Student: How does a nanobody grip a surface where small hydrophobic patches lie among many charged groups, mostly aspartates, that are costly to strip of water? That is the problem at this site on a CBS domain-containing protein from Actinomycetes.

The target sequence is: MTTARELMTSPAQCLSPDDTLVDAAKQLAQHDVGSMPVLENGRLVGVLTDRDIVVNGIAKGVDPASCSVRDVATRDVVCVDVDDDASVVAKVLADNQIRRVPVLDGDEVVGIVAQADVAVQMDVSTVGETVGAISEE

The starting nanobody is: QLQLVESGGGLVQAGGSMRLSCAASGSISYFAMGWHRQAPGKQRELVAAIKLEGTNYDDSVKGRFTISRDNTKNTVYLQMNSLKVEDTAVYYCARSYNINSPPDYWGQGTQVTVSS

A model of the two together, with the target as the first chain:
Amino acid sequence: MTTARELMTSPAQCLSPDDTLVDAAKQLAQHDVGSMPVLENGRLVGVLTDRDIVVNGIAKGVDPASCSVRDVATRDVVCVDVDDDASVVAKVLADNQIRRVPVLDGDEVVGIVAQADVAVQMDVSTVGETVGAISEE
Amino acid sequence: QLQLVESGGGLVQAGGSMRLSCAASGSISYFAMGWHRQAPGKQRELVAAIKLEGTNYDDSVKGRFTISRDNTKNTVYLQMNSLKVEDTAVYYCARSYNINSPPDYWGQGTQVTVSS
């Protein structure tokens, strides 16, 4: 049974709520991702997307060189647990129309699962289910 | 797999109080946790839910029931006051990623019976 632990990429690249929107945009660009978790004192406090920067930052007339991630980030973060099944992770991504979800072990962010990671694993699981039907465990 | 174990149910007289507990085998800090109930012959319905910054209650229980959580114990509570016979049901703990999302995991349920 494949879980978020096996699907995830580690370590998770994260932002500080005190980063400026420019800092955050550079991090998103550097890592070629559309979103990053926001950590404060080791705790997940939000997620920031490139859309957040545009719609909730620039469109509102903020100065991205001085406006902080804290003021723009989405605070109600959707997460999965390291032990959640791949099927749960897939449903979470689809239901929330997100491409990336933080993975938690306890209260600690330990990785990220991207939609592509789930798609690859589903293809492997389809082959494995066929073989697994012969040697079910 | 996350395990959810409800406790605290039983028999109580109308007008009385009862507290349900739900122990989770893993962290609940960043998830929505909810109490649902199913009366005989009825569909399971959401009673109360809690996530980090908010709570939601069914109208039939507002002011009488309070959901709370202790993240250090991975435990969710439902304080039920001013109980009515209509509150008789099996009460289920559930985990979701958001308050309005379908649950991903369910407990086994605990019976609450309110006698007149």

Tutor: It has to balance burying nonpolar surface against leaving polar groups without partners. All structures and binding effects here are inferred by computation, not measured. Numbering is sequential along each chain and follows no antibody scheme.

Student: In the binder's CDR1, Tyr30 lies against target Leu44, Leu104 and Asp107 and hydrogen-bonds to the Leu44 backbone. What does Tyr30Val do to target engagement?

Tutor: Engagement is predicted to be far weaker. No reliable bound arrangement emerges. Valine probably cannot span the two leucines, and it has no hydroxyl to offer the backbone.

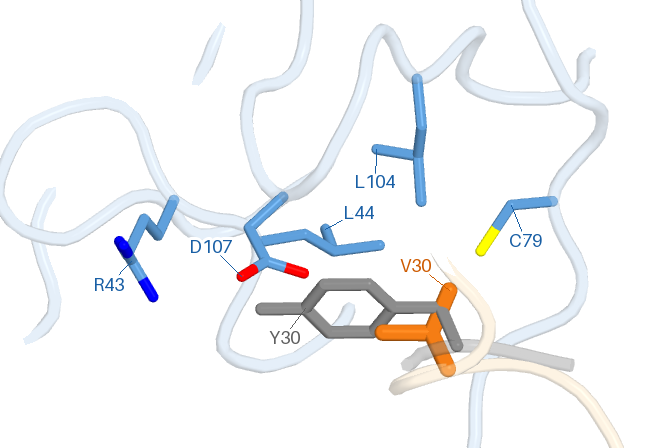
Tyr30Val, with the old side chain in gray, the new one in orange, and target residues including Leu44, Leu104 and Asp107 in blue. These views use one predicted model apiece and draw its polar contacts as dashes; the text follows the consensus of the predictions, so the two can differ.

Student: Arg95 in CDR3 forms a salt bridge with target Asp84. How does Arg95Lys compare with the starting design in affinity?

Tutor: The two match closely in the predictions. Lysine makes no lasting target contact, which suggests that this bridge contributes little. Arginine stays.

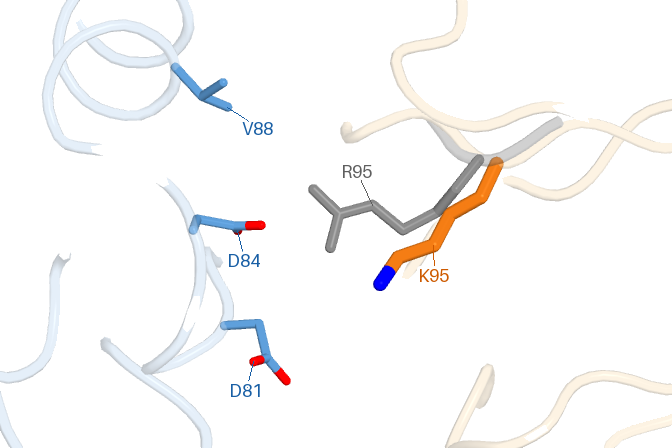
Arg95Lys beside target Asp81, Asp84 and Val88.

Student: Lys51 in CDR2 rests against target Asp76, forms a salt bridge with it, and hydrogen-bonds to the target's Val77 backbone. How does Lys51Val look?

Tutor: Poor: modelled binding deteriorates sharply, and the nanobody cannot be placed with confidence. A short, uncharged side chain can supply neither polar interaction, which is the likely cause.

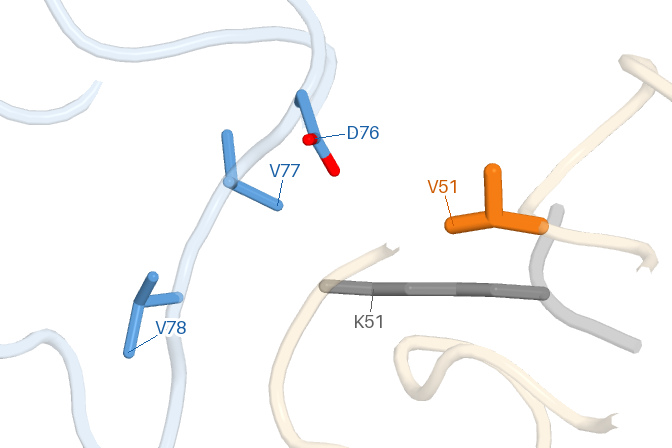
Lys51Val beside target Asp76, Val77 and Val78.

Student: Asn98 in CDR3 hydrogen-bonds to target Asn96. What happens to binding with Asn98Phe?

Tutor: It is predicted to decrease greatly, with no trustworthy complex to inspect. A rigid, nonpolar ring may fit badly beside the target's polar Asp76 and Asn96.

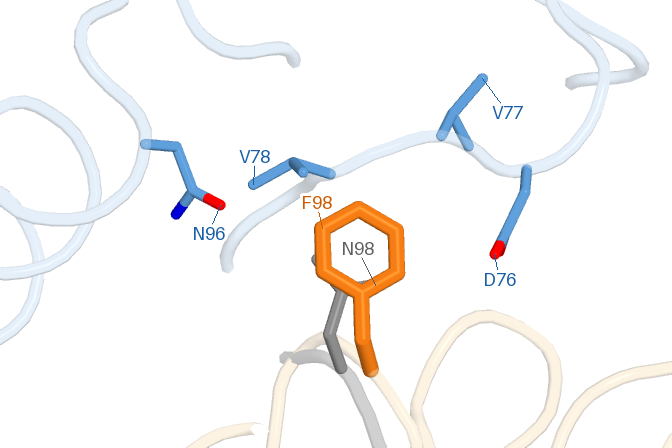
Asn98Phe beside target Asp76, Val78 and Asn96.

Student: The binder's Tyr97 nestles against target Val78, Val92, Asp95 and Asn96, with a hydrogen bond to Asp95. Does Tyr97Leu make it less effective?

Tutor: Yes, much less effective in the predictions, and its placement becomes uncertain. Leucine is hydrophobic, but it probably cannot substitute for a broad ring with a polar tip.

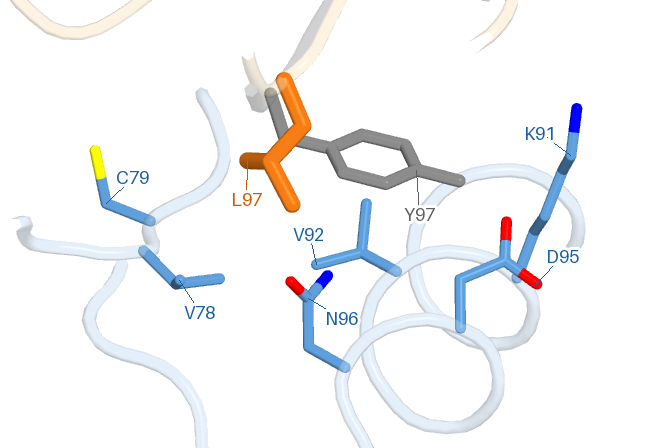
Tyr97Leu among target Val78, Val92, Asp95 and Asn96.

Student: Return to binder Lys51, which holds target Asp76 and the Val77 backbone. Predict the consequence of Lys51Arg for engagement.

Tutor: Weaker engagement is expected. Arginine keeps the salt bridge and backbone hydrogen bond but no longer fits closely against Asp76, and binder Asn98 loses its bond to target Asn96. Shape seems to matter here as well as charge.

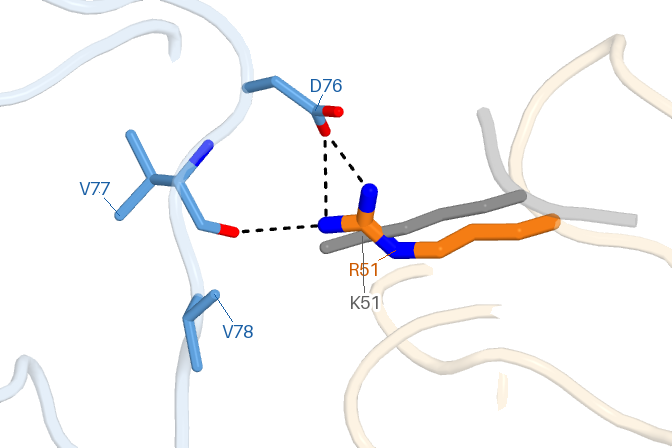
Lys51Arg beside target Asp76, Val77 and Val78.

Student: Phe31 in CDR1 covers target Cys79, Val80 and Asp81. How does the affinity of Phe31Ile compare with that of the start, still the best design so far?

Tutor: Its predicted affinity falls far short, and no convincing binding mode appears. A flat ring probably covers this target strand in a way that branched isoleucine cannot.

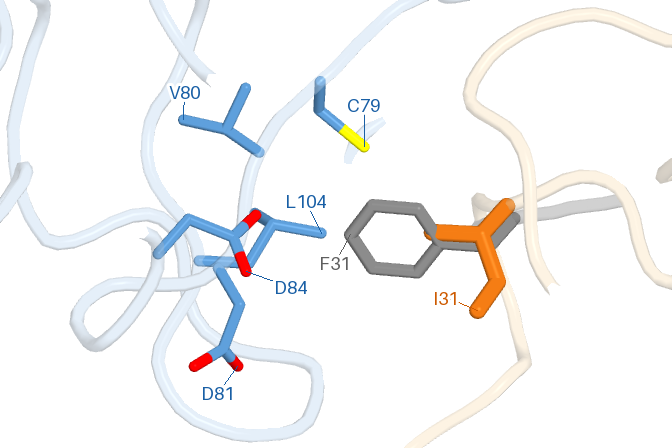
Phe31Ile beside target Cys79, Val80 and Asp81.

Student: How does Asn98Lys look, at the binder position that hydrogen-bonds to target Asn96?

Tutor: Promising: computed binding improves greatly, making this the best design so far. Lysine keeps the bond and also lies against target Val78. Elsewhere in CDR3, the Pro102 backbone hydrogen-bonds to target Lys91, Asp104 forms a salt bridge with that same lysine, and Tyr105 settles against target Asp84. A flexible hydrocarbon chain with a charged end plausibly suits a valine in acidic surroundings, and may help seat the whole loop. Lys98 is carried forward.

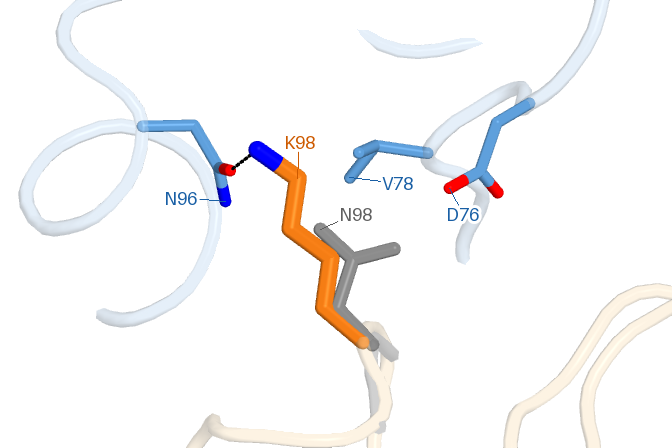
Asn98Lys beside target Asp76, Val78 and Asn96.

Student: With Lys98 in place, binder Tyr97 still touches target Val78, Val92, Asp95 and Asn96. What happens with Tyr97Leu now?

Tutor: Predicted binding decreases steeply. Leucine reaches only target Val92, binder Lys98 leaves target Val78, and the polar links to target Lys91 disappear. CDR1 gains contacts with target Gly106 and Cys79, but these do not compensate. The tyrosine seems to position its loop as well as bind directly.

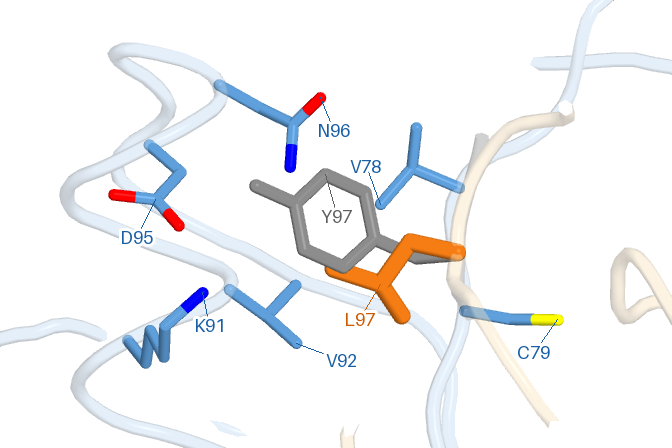
Tyr97Leu among target Val78, Lys91, Val92 and Asp95.

Student: Binder Tyr30 touches target Leu44, Leu104 and Asp107. Does Tyr30Asn render the nanobody less effective?

Tutor: Yes, it is predicted to bind less well. Asparagine retains only the contact with target Leu104. Although it can donate hydrogen bonds, it is probably too short to reach the Leu44 backbone.

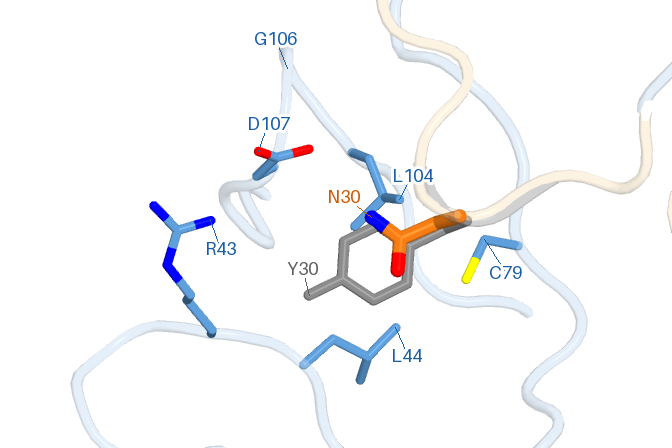
Tyr30Asn beside target Leu44, Leu104 and Asp107.

Student: Ser27 in CDR1 sits against target Gly106 and hydrogen-bonds to target Asp107. What does Ser27Arg mean for engagement?

Tutor: Modelled engagement is weaker. Arginine still touches Gly106 and forms a salt bridge with Asp107, so the contacts do not explain the loss. Restraining a long, flexible side chain may cost more than the bridge returns.

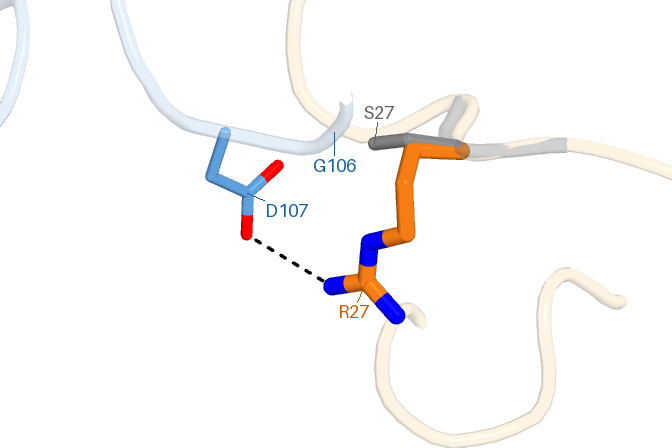
Ser27Arg beside target Gly106 and Asp107.

Student: The backbone of binder Pro102 hydrogen-bonds to target Lys91. How does Pro102Asp compare with the best design so far?

Tutor: Its predicted affinity is about the same. The bond survives, presumably because it needs no particular side chain, and the added charge finds no steady partner. Proline stays.

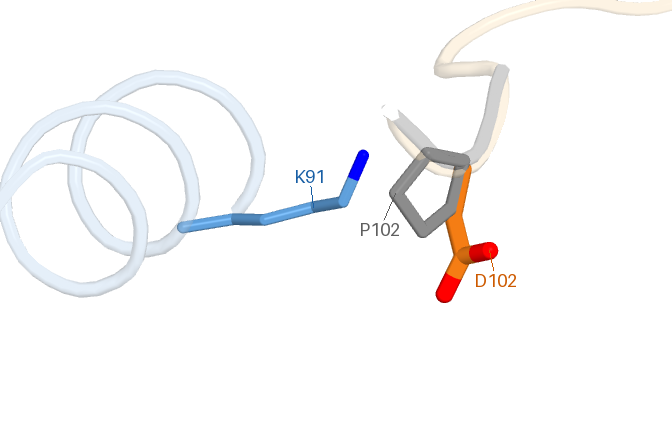
Pro102Asp beside target Lys91.

Student: Binder Asp104 touches target Val88 and forms a salt bridge with target Lys91. How does Asp104Val look?

Tutor: Unremarkable, with computed binding essentially unchanged, so it is not kept. Valine still touches Val88 but gives up the bridge. Binder Phe31 gains contact with target Leu104, while binder Lys98 and Pro102 lose their hydrogen bonds to the target. Nonpolar gains may roughly offset polar losses.

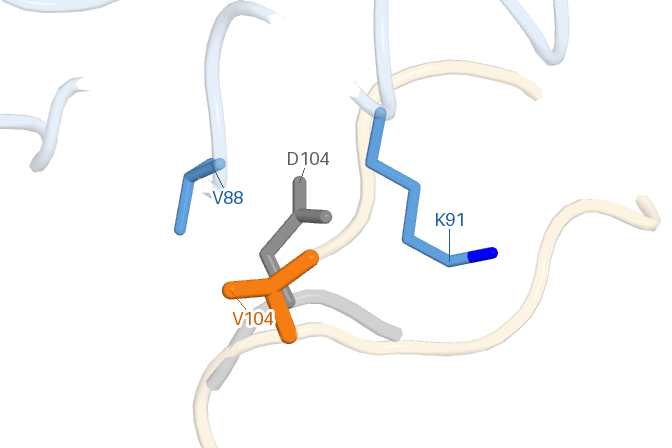
Asp104Val beside target Val88 and Lys91.

Student: Binder Pro103 only grazes target Lys91. What happens to binding if Pro103Trp is introduced?

Tutor: It is expected to decrease greatly. Tryptophan finds no stable target contact. Binder Lys98 loses target Val78 and binder Pro102 loses target Lys91, although binder Tyr105 picks up target Asp85 and Val88. Proline may hold CDR3 in shape, or the bulky ring may push it out of place.

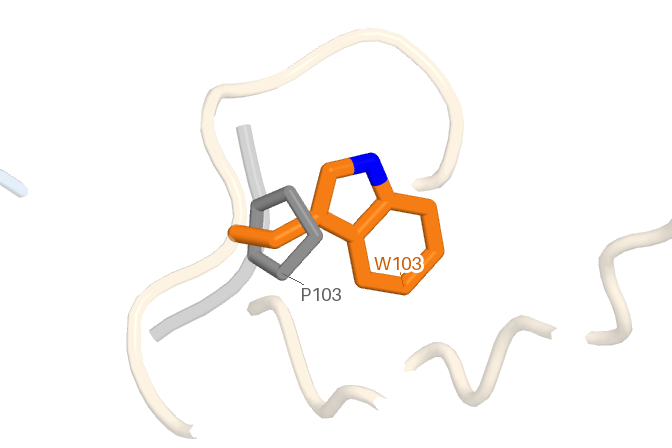
Pro103Trp, with no target residue near enough to be drawn.

Student: Binder Lys98 lies against target Val78 and hydrogen-bonds to target Asn96. Does Lys98Ile make the design less effective?

Tutor: Yes, predicted binding is far weaker. Isoleucine merely brushes target Asp76, Val78 and Asn96, and binder Pro102 and Asp104 lose their hold on the target helix. Hydrophobicity alone seems insufficient without lysine's reach and charged end.

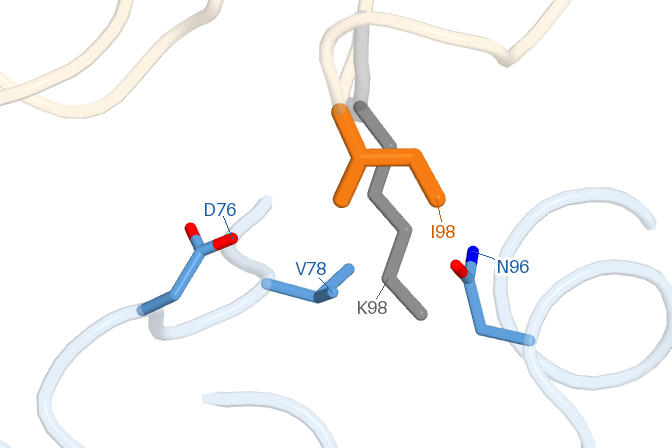
Lys98Ile beside target Asp76, Val78 and Asn96.

Student: Predict the consequence of Lys51Ala, at the binder lysine that pairs with target Asp76 and bonds to the Val77 backbone.

Tutor: Much weaker engagement is predicted. Alanine has no lasting contact with the target. Binder Tyr97 also loses target Val78 and binder Pro102 loses target Lys91, though binder Tyr30 gains target Cys79. Together with the valine and arginine designs, this suggests that Lys51 is a closely fitted anchor.

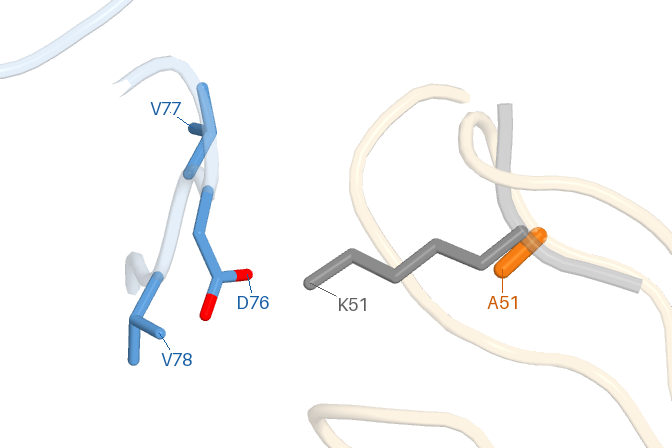
Lys51Ala beside target Asp76, Val77 and Val78.

Student: Binder Asp104 still touches target Val88 and pairs with target Lys91. How does Asp104Leu compare with the best design so far?

Tutor: It outperforms that design in predicted affinity and is kept. Leucine lies against both Val88 and Lys91. As with valine, binder Phe31 gains target Leu104, and the hydrogen bonds from binder Lys98 and Pro102 are lost. The difference is probably leucine's extra reach, which lets it cover the hydrocarbon portion of Lys91.

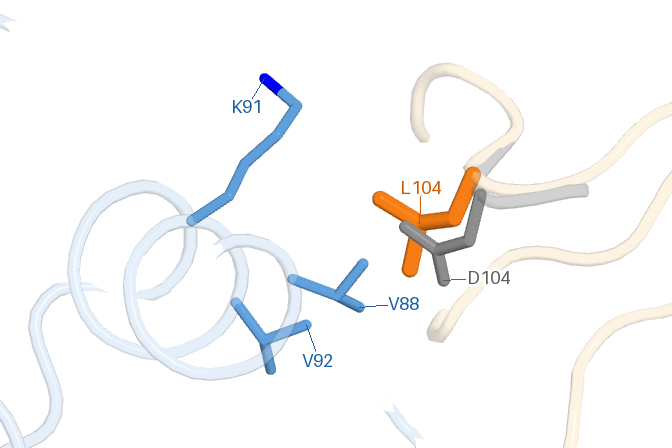
Asp104Leu beside target Val88, Lys91 and Val92.

Student: Which design is best overall?

Tutor: The one carrying Asn98Lys and Asp104Leu. It is predicted to bind far better than the start, with a confidently modelled interface.

Its sequence is: QLQLVESGGGLVQAGGSMRLSCAASGSISYFAMGWHRQAPGKQRELVAAIKLEGTNYDDSVKGRFTISRDNTKNTVYLQMNSLKVEDTAVYYCARSYKINSPPLYWGQGTQVTVSS

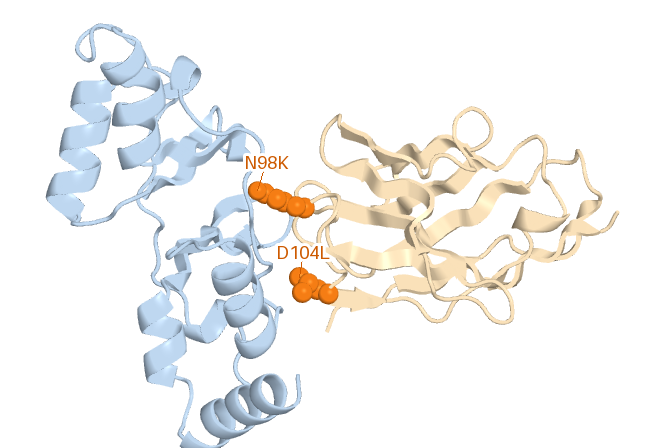
The final complex, with the target in pale blue, the binder in pale orange, and the side chains from Asn98Lys and Asp104Leu as orange spheres.

Student: What does this target want from a binder?

Tutor: The predictions favor aromatic rings over its hydrophobic patches: binder Tyr30 on target Leu44 and Leu104, binder Phe31 along target Cys79 to Asp81, and binder Tyr97 between target Val78 and Val92, with both tyrosines also making hydrogen bonds. They favor lysine at binder position 51, for target Asp76 and the Val77 backbone, and at position 98, alongside target Val78. At binder position 104 they prefer a nonpolar side chain long enough to reach both target Val88 and Lys91.

They argue against trading those rings for smaller side chains, replacing binder Lys51 even with arginine, putting phenylalanine or isoleucine at position 98, or adding bulk at binder Ser27 or Pro103. Binder positions 95 and 102 tolerate the replacements tried. Even on this acidic surface, a salt bridge alone is a poor guide to predicted binding, and the fit of the whole side chain appears to count for more.